# Reshaping a nanobody against a Burkholderia LBP/BPI/CETP family protein

Target sequence: MTQEKNSRFGVVPYEGPVYQAARIQPDDAVLGLDVHITARGANRSTGFHVFLRIDPAQIAPPELDFVNLPPTGIVAQVIVPLSVSTTLKYPLNVEFVTIHDARGSHRVPIERILAANAA

Starting nanobody (VHH): EVQLLESGGGLVQAGDSLRLSCAASGRTIINLTMGWFRQAPGKEREFVAAIIGTEGSTYYADSVKGRFTISRDNAKNTVYLQMNSLKPEDTAIYYCAASLLQLATLYNDPDLYDYWGQGTQVTVSS

The two are predicted to dock like this:
């Protein structure tokens, strides 16, 4: 059985990264399960794509790997800032998102924000 | 381990409709990107449609936009492809796929999908 994701992805982000997680709440509505998660950092060249990938081994609550997809073409060798966001459903009693990167595991607190203030 | 099982394929005439189903097991699809790809004889596998993550944003190949609709039922852990106004060029094996990534971009790259079904044949006769 072959897992295609292992052949194309590096698990090491370049510089940074800084993580944020927040629940977006509609003004006068019931708080939903959505958590908006952002990772910011930098790559050493152009052409990289970064993702917050669901860790296949961790189902409840889901945990994330911060991974990169190396370029396939010609790239410039410069420091390139990057940001990636994703939205996942977490039970309301979950207070942290666990994100794995090259430096280890990070517990990112889930903040609550109103939809009007969402960036 | 996620397993995907497609159903609903068959032989239909041009202009007909058909709904494909993809039942997932092993993990809830609520946070996954789900996609449909197809492969006609002698051609490479091509992107058809994707539904992304929690927001449920949908994307379609130009050749099917307006005719096909991807949807999901999280309670049944199932993804659907409603295919309307079918044409002979829609004849292919249709594959369901799932990604551990939220593929808001690159959703048309089959290499970024982690799990694949065995496929279901759709044949559209004139």

The site on this Burkholderia protein consists mostly of strands. The binder's CDR3 lies along target residues H49 to P56 and reaches R8 and F9, while CDR1 and CDR2 meet the target around T87 to K89. Numbering is sequential along each chain, not by an antibody scheme.

Every complex here is modelled, and every binding outcome is predicted rather than measured. Each mutant is built on the best design so far, called the reference.

## CDR3 and its neighbouring loops

The first mutant combines Y113->F and D114->R in CDR3. Y113 has no steady target contact, and D114 only grazes target Q3. Together, the edits give a predicted affinity that is severely compromised. No reliable pose emerges, and such sparse original contacts do not explain the loss.

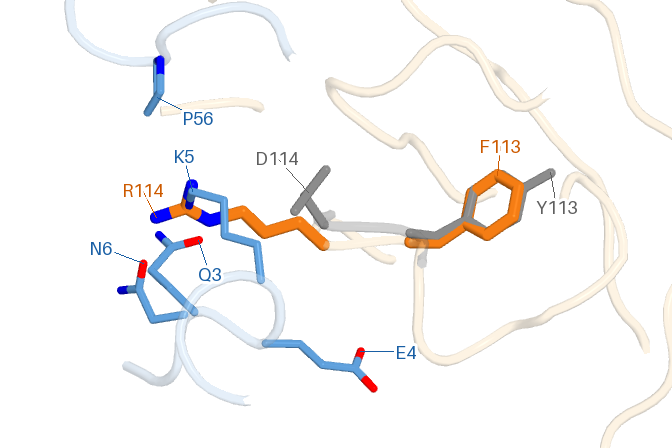
D114->R and Y113->F, laid onto the reference pose near target Q3, E4 and K5, with old side chains gray, new ones orange and target residues blue. Only one of the repeated predictions is pictured each time, with dashes for its possible hydrogen bonds; only those that persist from model to model count as bonds in the text.

Next come N31->W in CDR1 and L112->D in CDR3. N31 rests on target L88 and hydrogen-bonds to the K89 backbone, while L112 touches target F9. The modelled interface is likely far worse than the reference's, and the binder cannot be placed with confidence. Tryptophan may be too bulky, or aspartate a poor partner for a nonpolar ring.

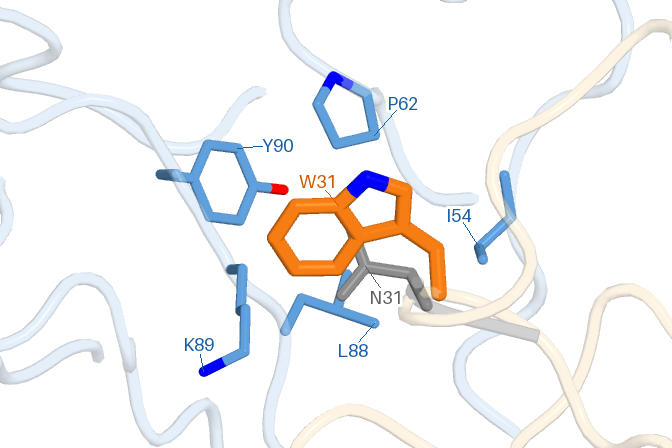
N31->W, laid onto the reference pose near target L88 and K89.

L103->W and D111->Y alter a leucine lying against target F51 and an aspartate salt-bridged to target R8. In terms of predicted binding, this is a large step backward. With no dependable pose, crowding at F51 and loss of the charge pair are both plausible causes.

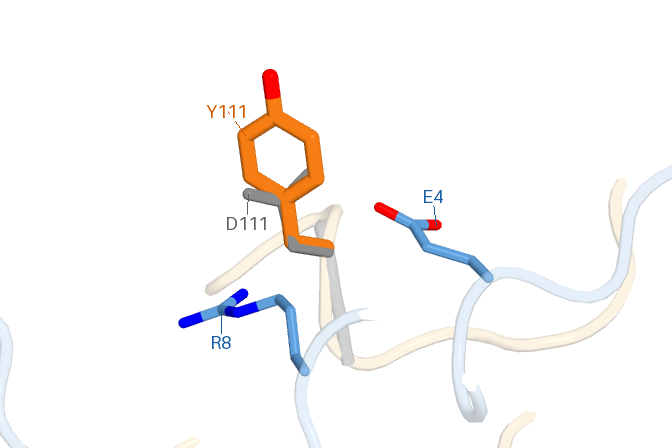
D111->Y, laid onto the reference pose near target E4 and R8.

Q102->K and L112->H replace side chains touching target T86 and F9, respectively. The pair probably leaves the binder holding much less tightly, according to the prediction. The pose is uncertain, but partly burying a charged lysine could be costly.

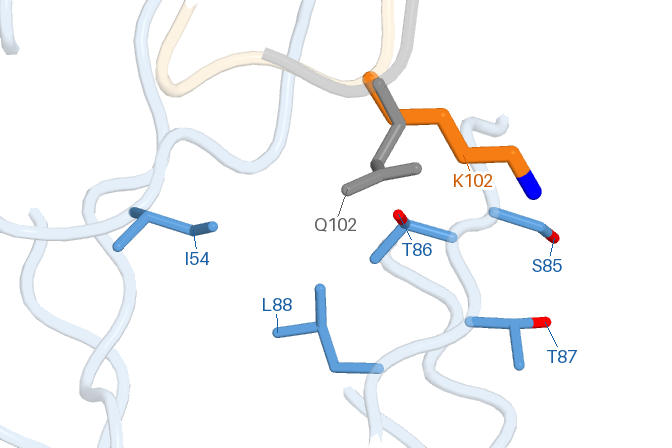
Q102->K, laid onto the reference pose near target I54, T86 and L88.

L101->F enlarges a residue touching target F9, F51 and R53, and P110->F replaces one with no steady contact. Predicted binding trails that of the reference. F101 keeps F51 and R53 but loses F9, and F110 finds no partner. Binder Q102 gains hydrogen bonds to target L52 and T86, and binder L106 reaches F51, while binder T54 stops packing against target T87. The lost packing, or the loss of proline's rigidity, may outweigh the gains.

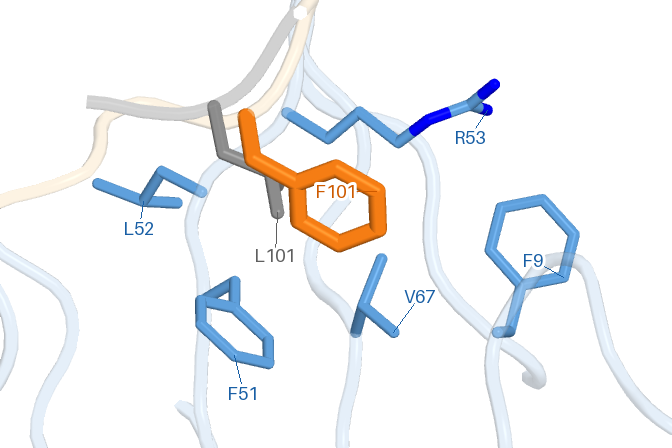
L101->F beside target F9, F51 and R53.

I30->E puts an acid where CDR1 leans on target K89, and D111->K reverses the charge facing target R8. These edits are expected to lower affinity sharply. No trustworthy pose results, though repulsion between lysine and arginine is a reasonable suspect.

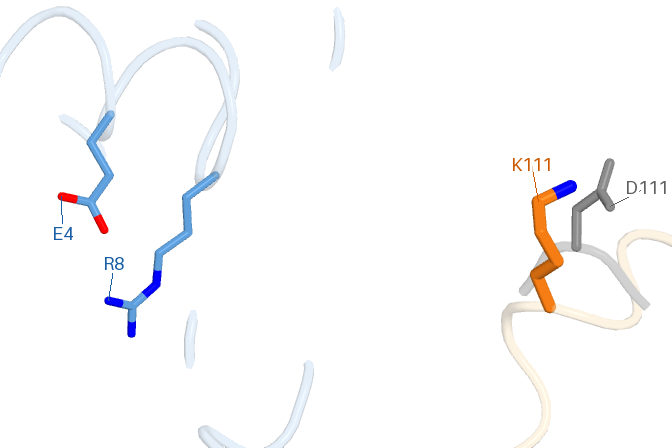
D111->K near target E4 and R8.

T54->Y in CDR2 comes with Y113->N. Binder T54 sits against target T87 and K89 and hydrogen-bonds to the T87 backbone, whereas Y113 has no steady partner. Computed affinity is badly compromised, with no settled pose. Tyrosine may fit poorly in threonine's place, or Y113 may support CDR3 from within the binder.

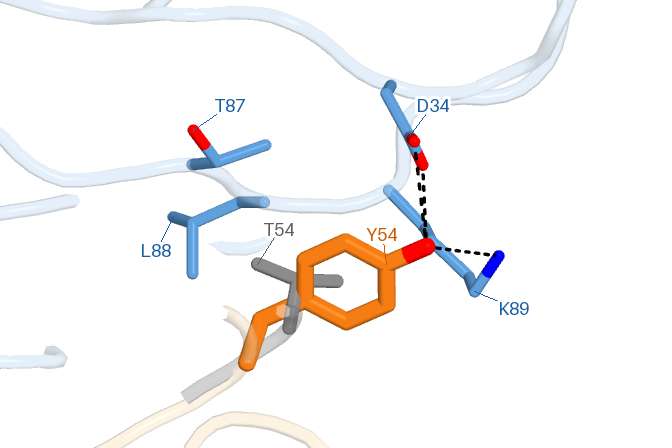
T54->Y near target D34, T87 and K89.

## The surface between target L52 and T86

Still on the starting design, Q102->F replaces the glutamine resting on target T86, and A104->H an alanine without steady contact. The modelled interface is likely better than the reference's, and both edits are carried forward.

F102 packs against target L52, I54, T86 and L88, and its backbone hydrogen-bonds to that of L52. H104 merely brushes target S85 and T86. Binder T105 and L106 settle onto target F51, although binder R27 loses its hydrogen bond to target D55, and T54 its packing on target T87. The ring plausibly helps by covering a largely nonpolar patch between strands, but neither edit is tested alone.

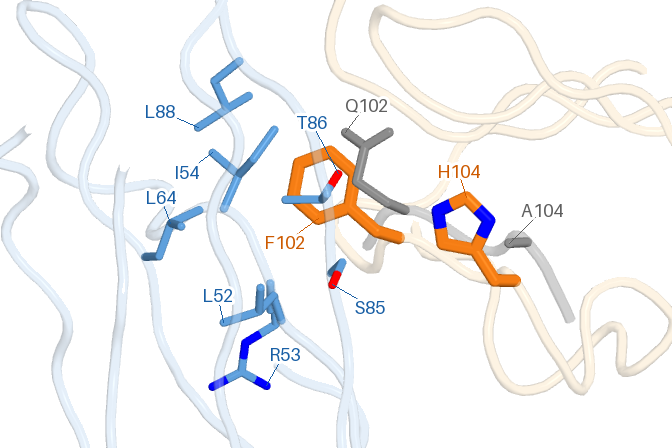
Q102->F and A104->H beside target L52, I54, S85, T86 and L88.

F102->W and H104->T then enlarge the ring on that patch and shorten the residue skimming target S85 and T86. For predicted binding, this is a long step back from the new reference. No convincing pose is found. The indole may be too large, though the threonine could also contribute.

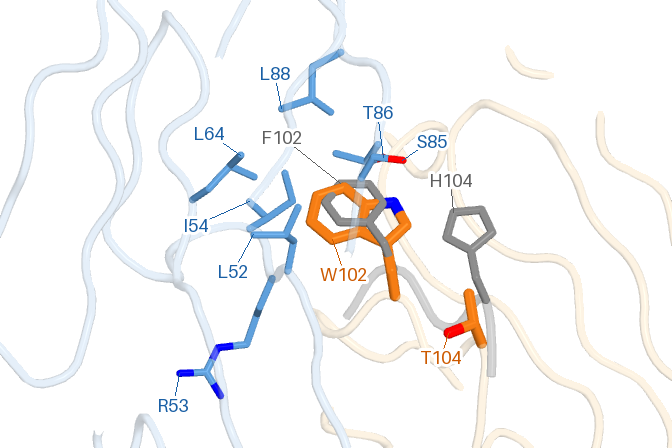
F102->W and H104->T near target L52, I54 and T86.

L100->I and L106->I move each side chain's branch point closer to the backbone. L100 touches target R53, I54 and P56 and shares a backbone hydrogen bond with I54, while L106 covers target H49 and F51. The modelled binder probably holds far less tightly, and its placement is unclear. Since size and hydrophobicity hardly change, shape seems to matter at one or both positions.

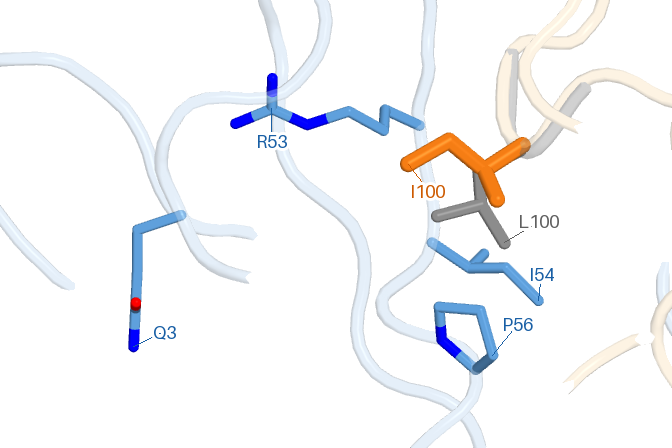
L100->I near target R53, I54 and P56.

## CDR1 and CDR2 at the rim

T28->P in CDR1 and S57->T in CDR2 change residues with no steady target contact. Predicted binding surpasses that of the reference, so this mutant takes its place. Neither new residue engages the target, but binder T54 regains its packing on target T87. The effect may be indirect, as proline and threonine can both restrict a loop's conformations.

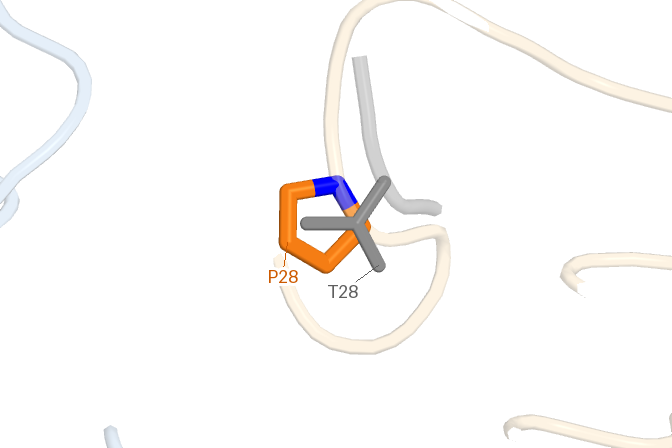
T28->P, with no target residue close enough to draw.

## Loop contacts across the target's strands

T54->Y is now paired with F102->I. In the reference, T54 holds target T87 and K89, and F102 spans target L52, I54 and T86. The edits are expected to lower affinity greatly. Y54 hydrogen-bonds to target D34 and still touches T87, but gives up K89 and the T87 backbone bond. I102 retains only L52, and binder I30 also loses K89. The new bond apparently cannot repay these losses.

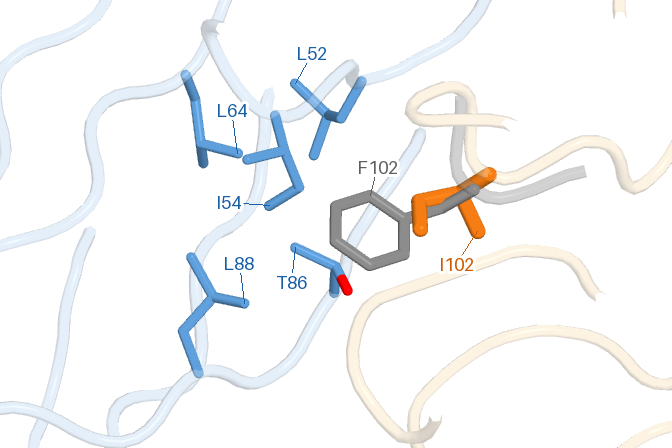
F102->I beside target L52, I54 and T86.

P28->A removes the noncontacting proline, and F102->M swaps the ring over target L52, I54 and T86 for a flexible chain. The resulting affinity is predicted to be much reduced. A28 makes no steady contact, M102 only skims target F51, L52 and T86, and binder I30 leaves target K89. Hydrophobicity alone seems insufficient at 102, although a looser CDR1 may share the blame.

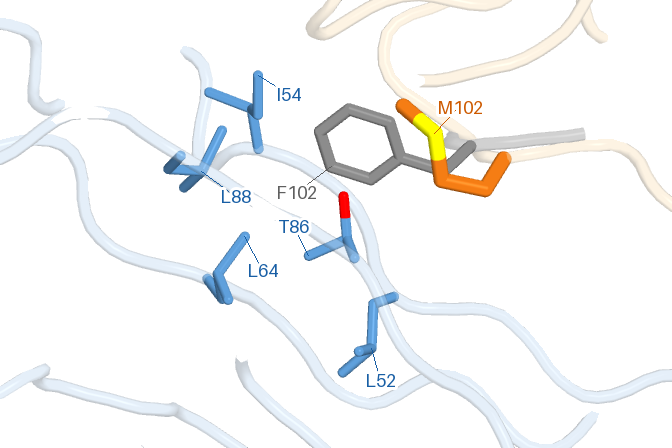
F102->M beside target L52, I54 and T86.

F102->Y adds a hydroxyl to the same ring, while P110->A changes a residue without a target partner. The computed interface is likely worse than the reference's. Y102 only brushes target F51, S85 and T86, and the L52 backbone bond disappears. Binder R27 gains contacts with target D55 and I59, and binder T54 with target D34. The hydroxyl may be hard to bury, or CDR3 may miss its proline.

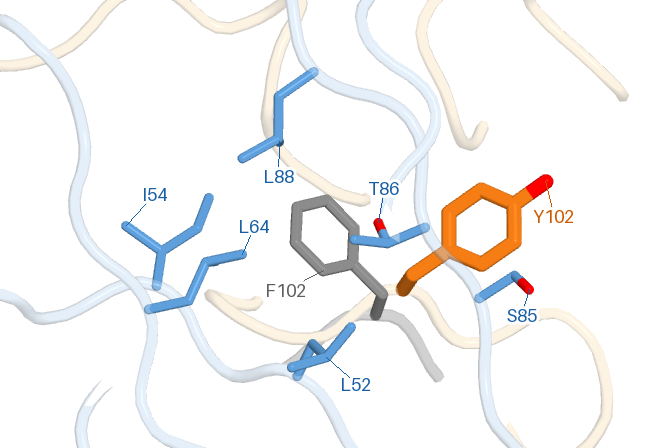
F102->Y beside target L52, S85 and T86.

F102->N makes the residue on the target's L52 patch small and polar, and L106->V shortens the one on target H49 and F51. In predicted binding, this is a major step backward. N102 has just a hydrogen bond to target T86, and V106 loses steady contact. Binder R27 again picks up target D55 and I59, which seemingly cannot replace the nonpolar packing.

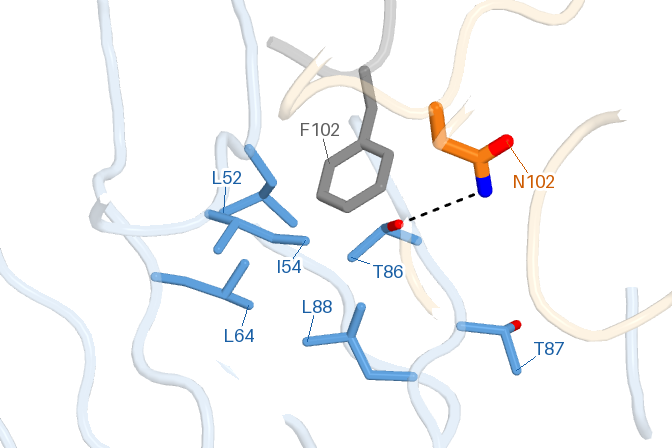
F102->N beside target L52, I54 and T86.

T54->Y and L106->G change the threonine on target T87 and K89 and the leucine on target H49 and F51. The binder is predicted to hold much less tightly, and no reliable pose emerges. Glycine removes a packing side chain and may loosen CDR3, while tyrosine may disturb the CDR2 contact.

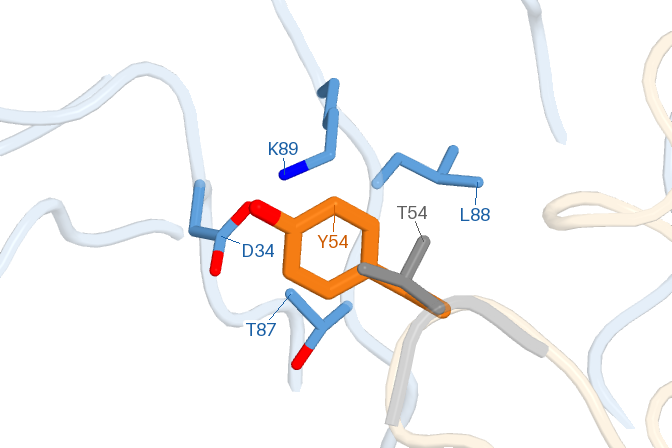
T54->Y, laid onto the reference pose near target D34, T87 and K89.

## The whole interface

The best design carries T28->P, S57->T, Q102->F and A104->H. Its interface is modelled with confidence, and its predicted binding is far better than the starting design's.

Final sequence: EVQLLESGGGLVQAGDSLRLSCAASGRPIINLTMGWFRQAPGKEREFVAAIIGTEGTTYYADSVKGRFTISRDNAKNTVYLQMNSLKPEDTAIYYCAASLLFLHTLYNDPDLYDYWGQGTQVTVSS

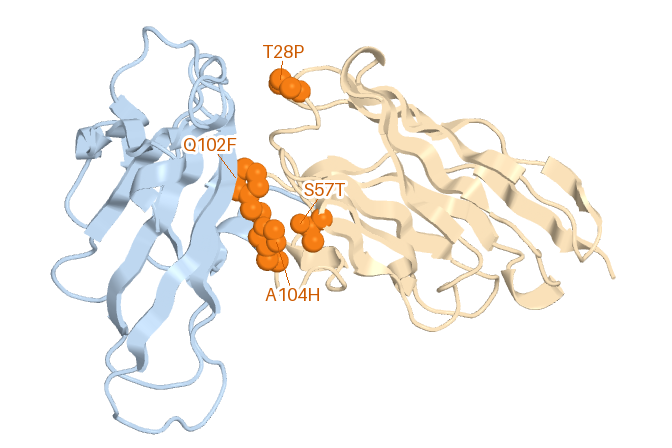
The final complex, with the target pale blue, the binder pale orange and side chains that differ from the start as orange spheres.

The predictions favor a nonpolar CDR3 whose backbone pairs with target I54 and L52 through binder positions 100 and 102. Phenylalanine fares best among the residues tried at 102, alongside leucines at 100, 101, 103 and 106 that cover the target from H49 to P56. Binder I30, N31, T54 and E55 hold the target's T87 to K89 stretch, with a small hydrogen-bonding side chain apparently suiting position 54. The starting salt bridges to target R8 are absent from the final model, so they may not be essential.

Because every edit comes in a pair, individual preferences remain inferences. With that caution, the predictions argue against enlarging, shortening or rebranching those leucines, against tyrosine at 54, and against polar, aliphatic or larger aromatic replacements for F102.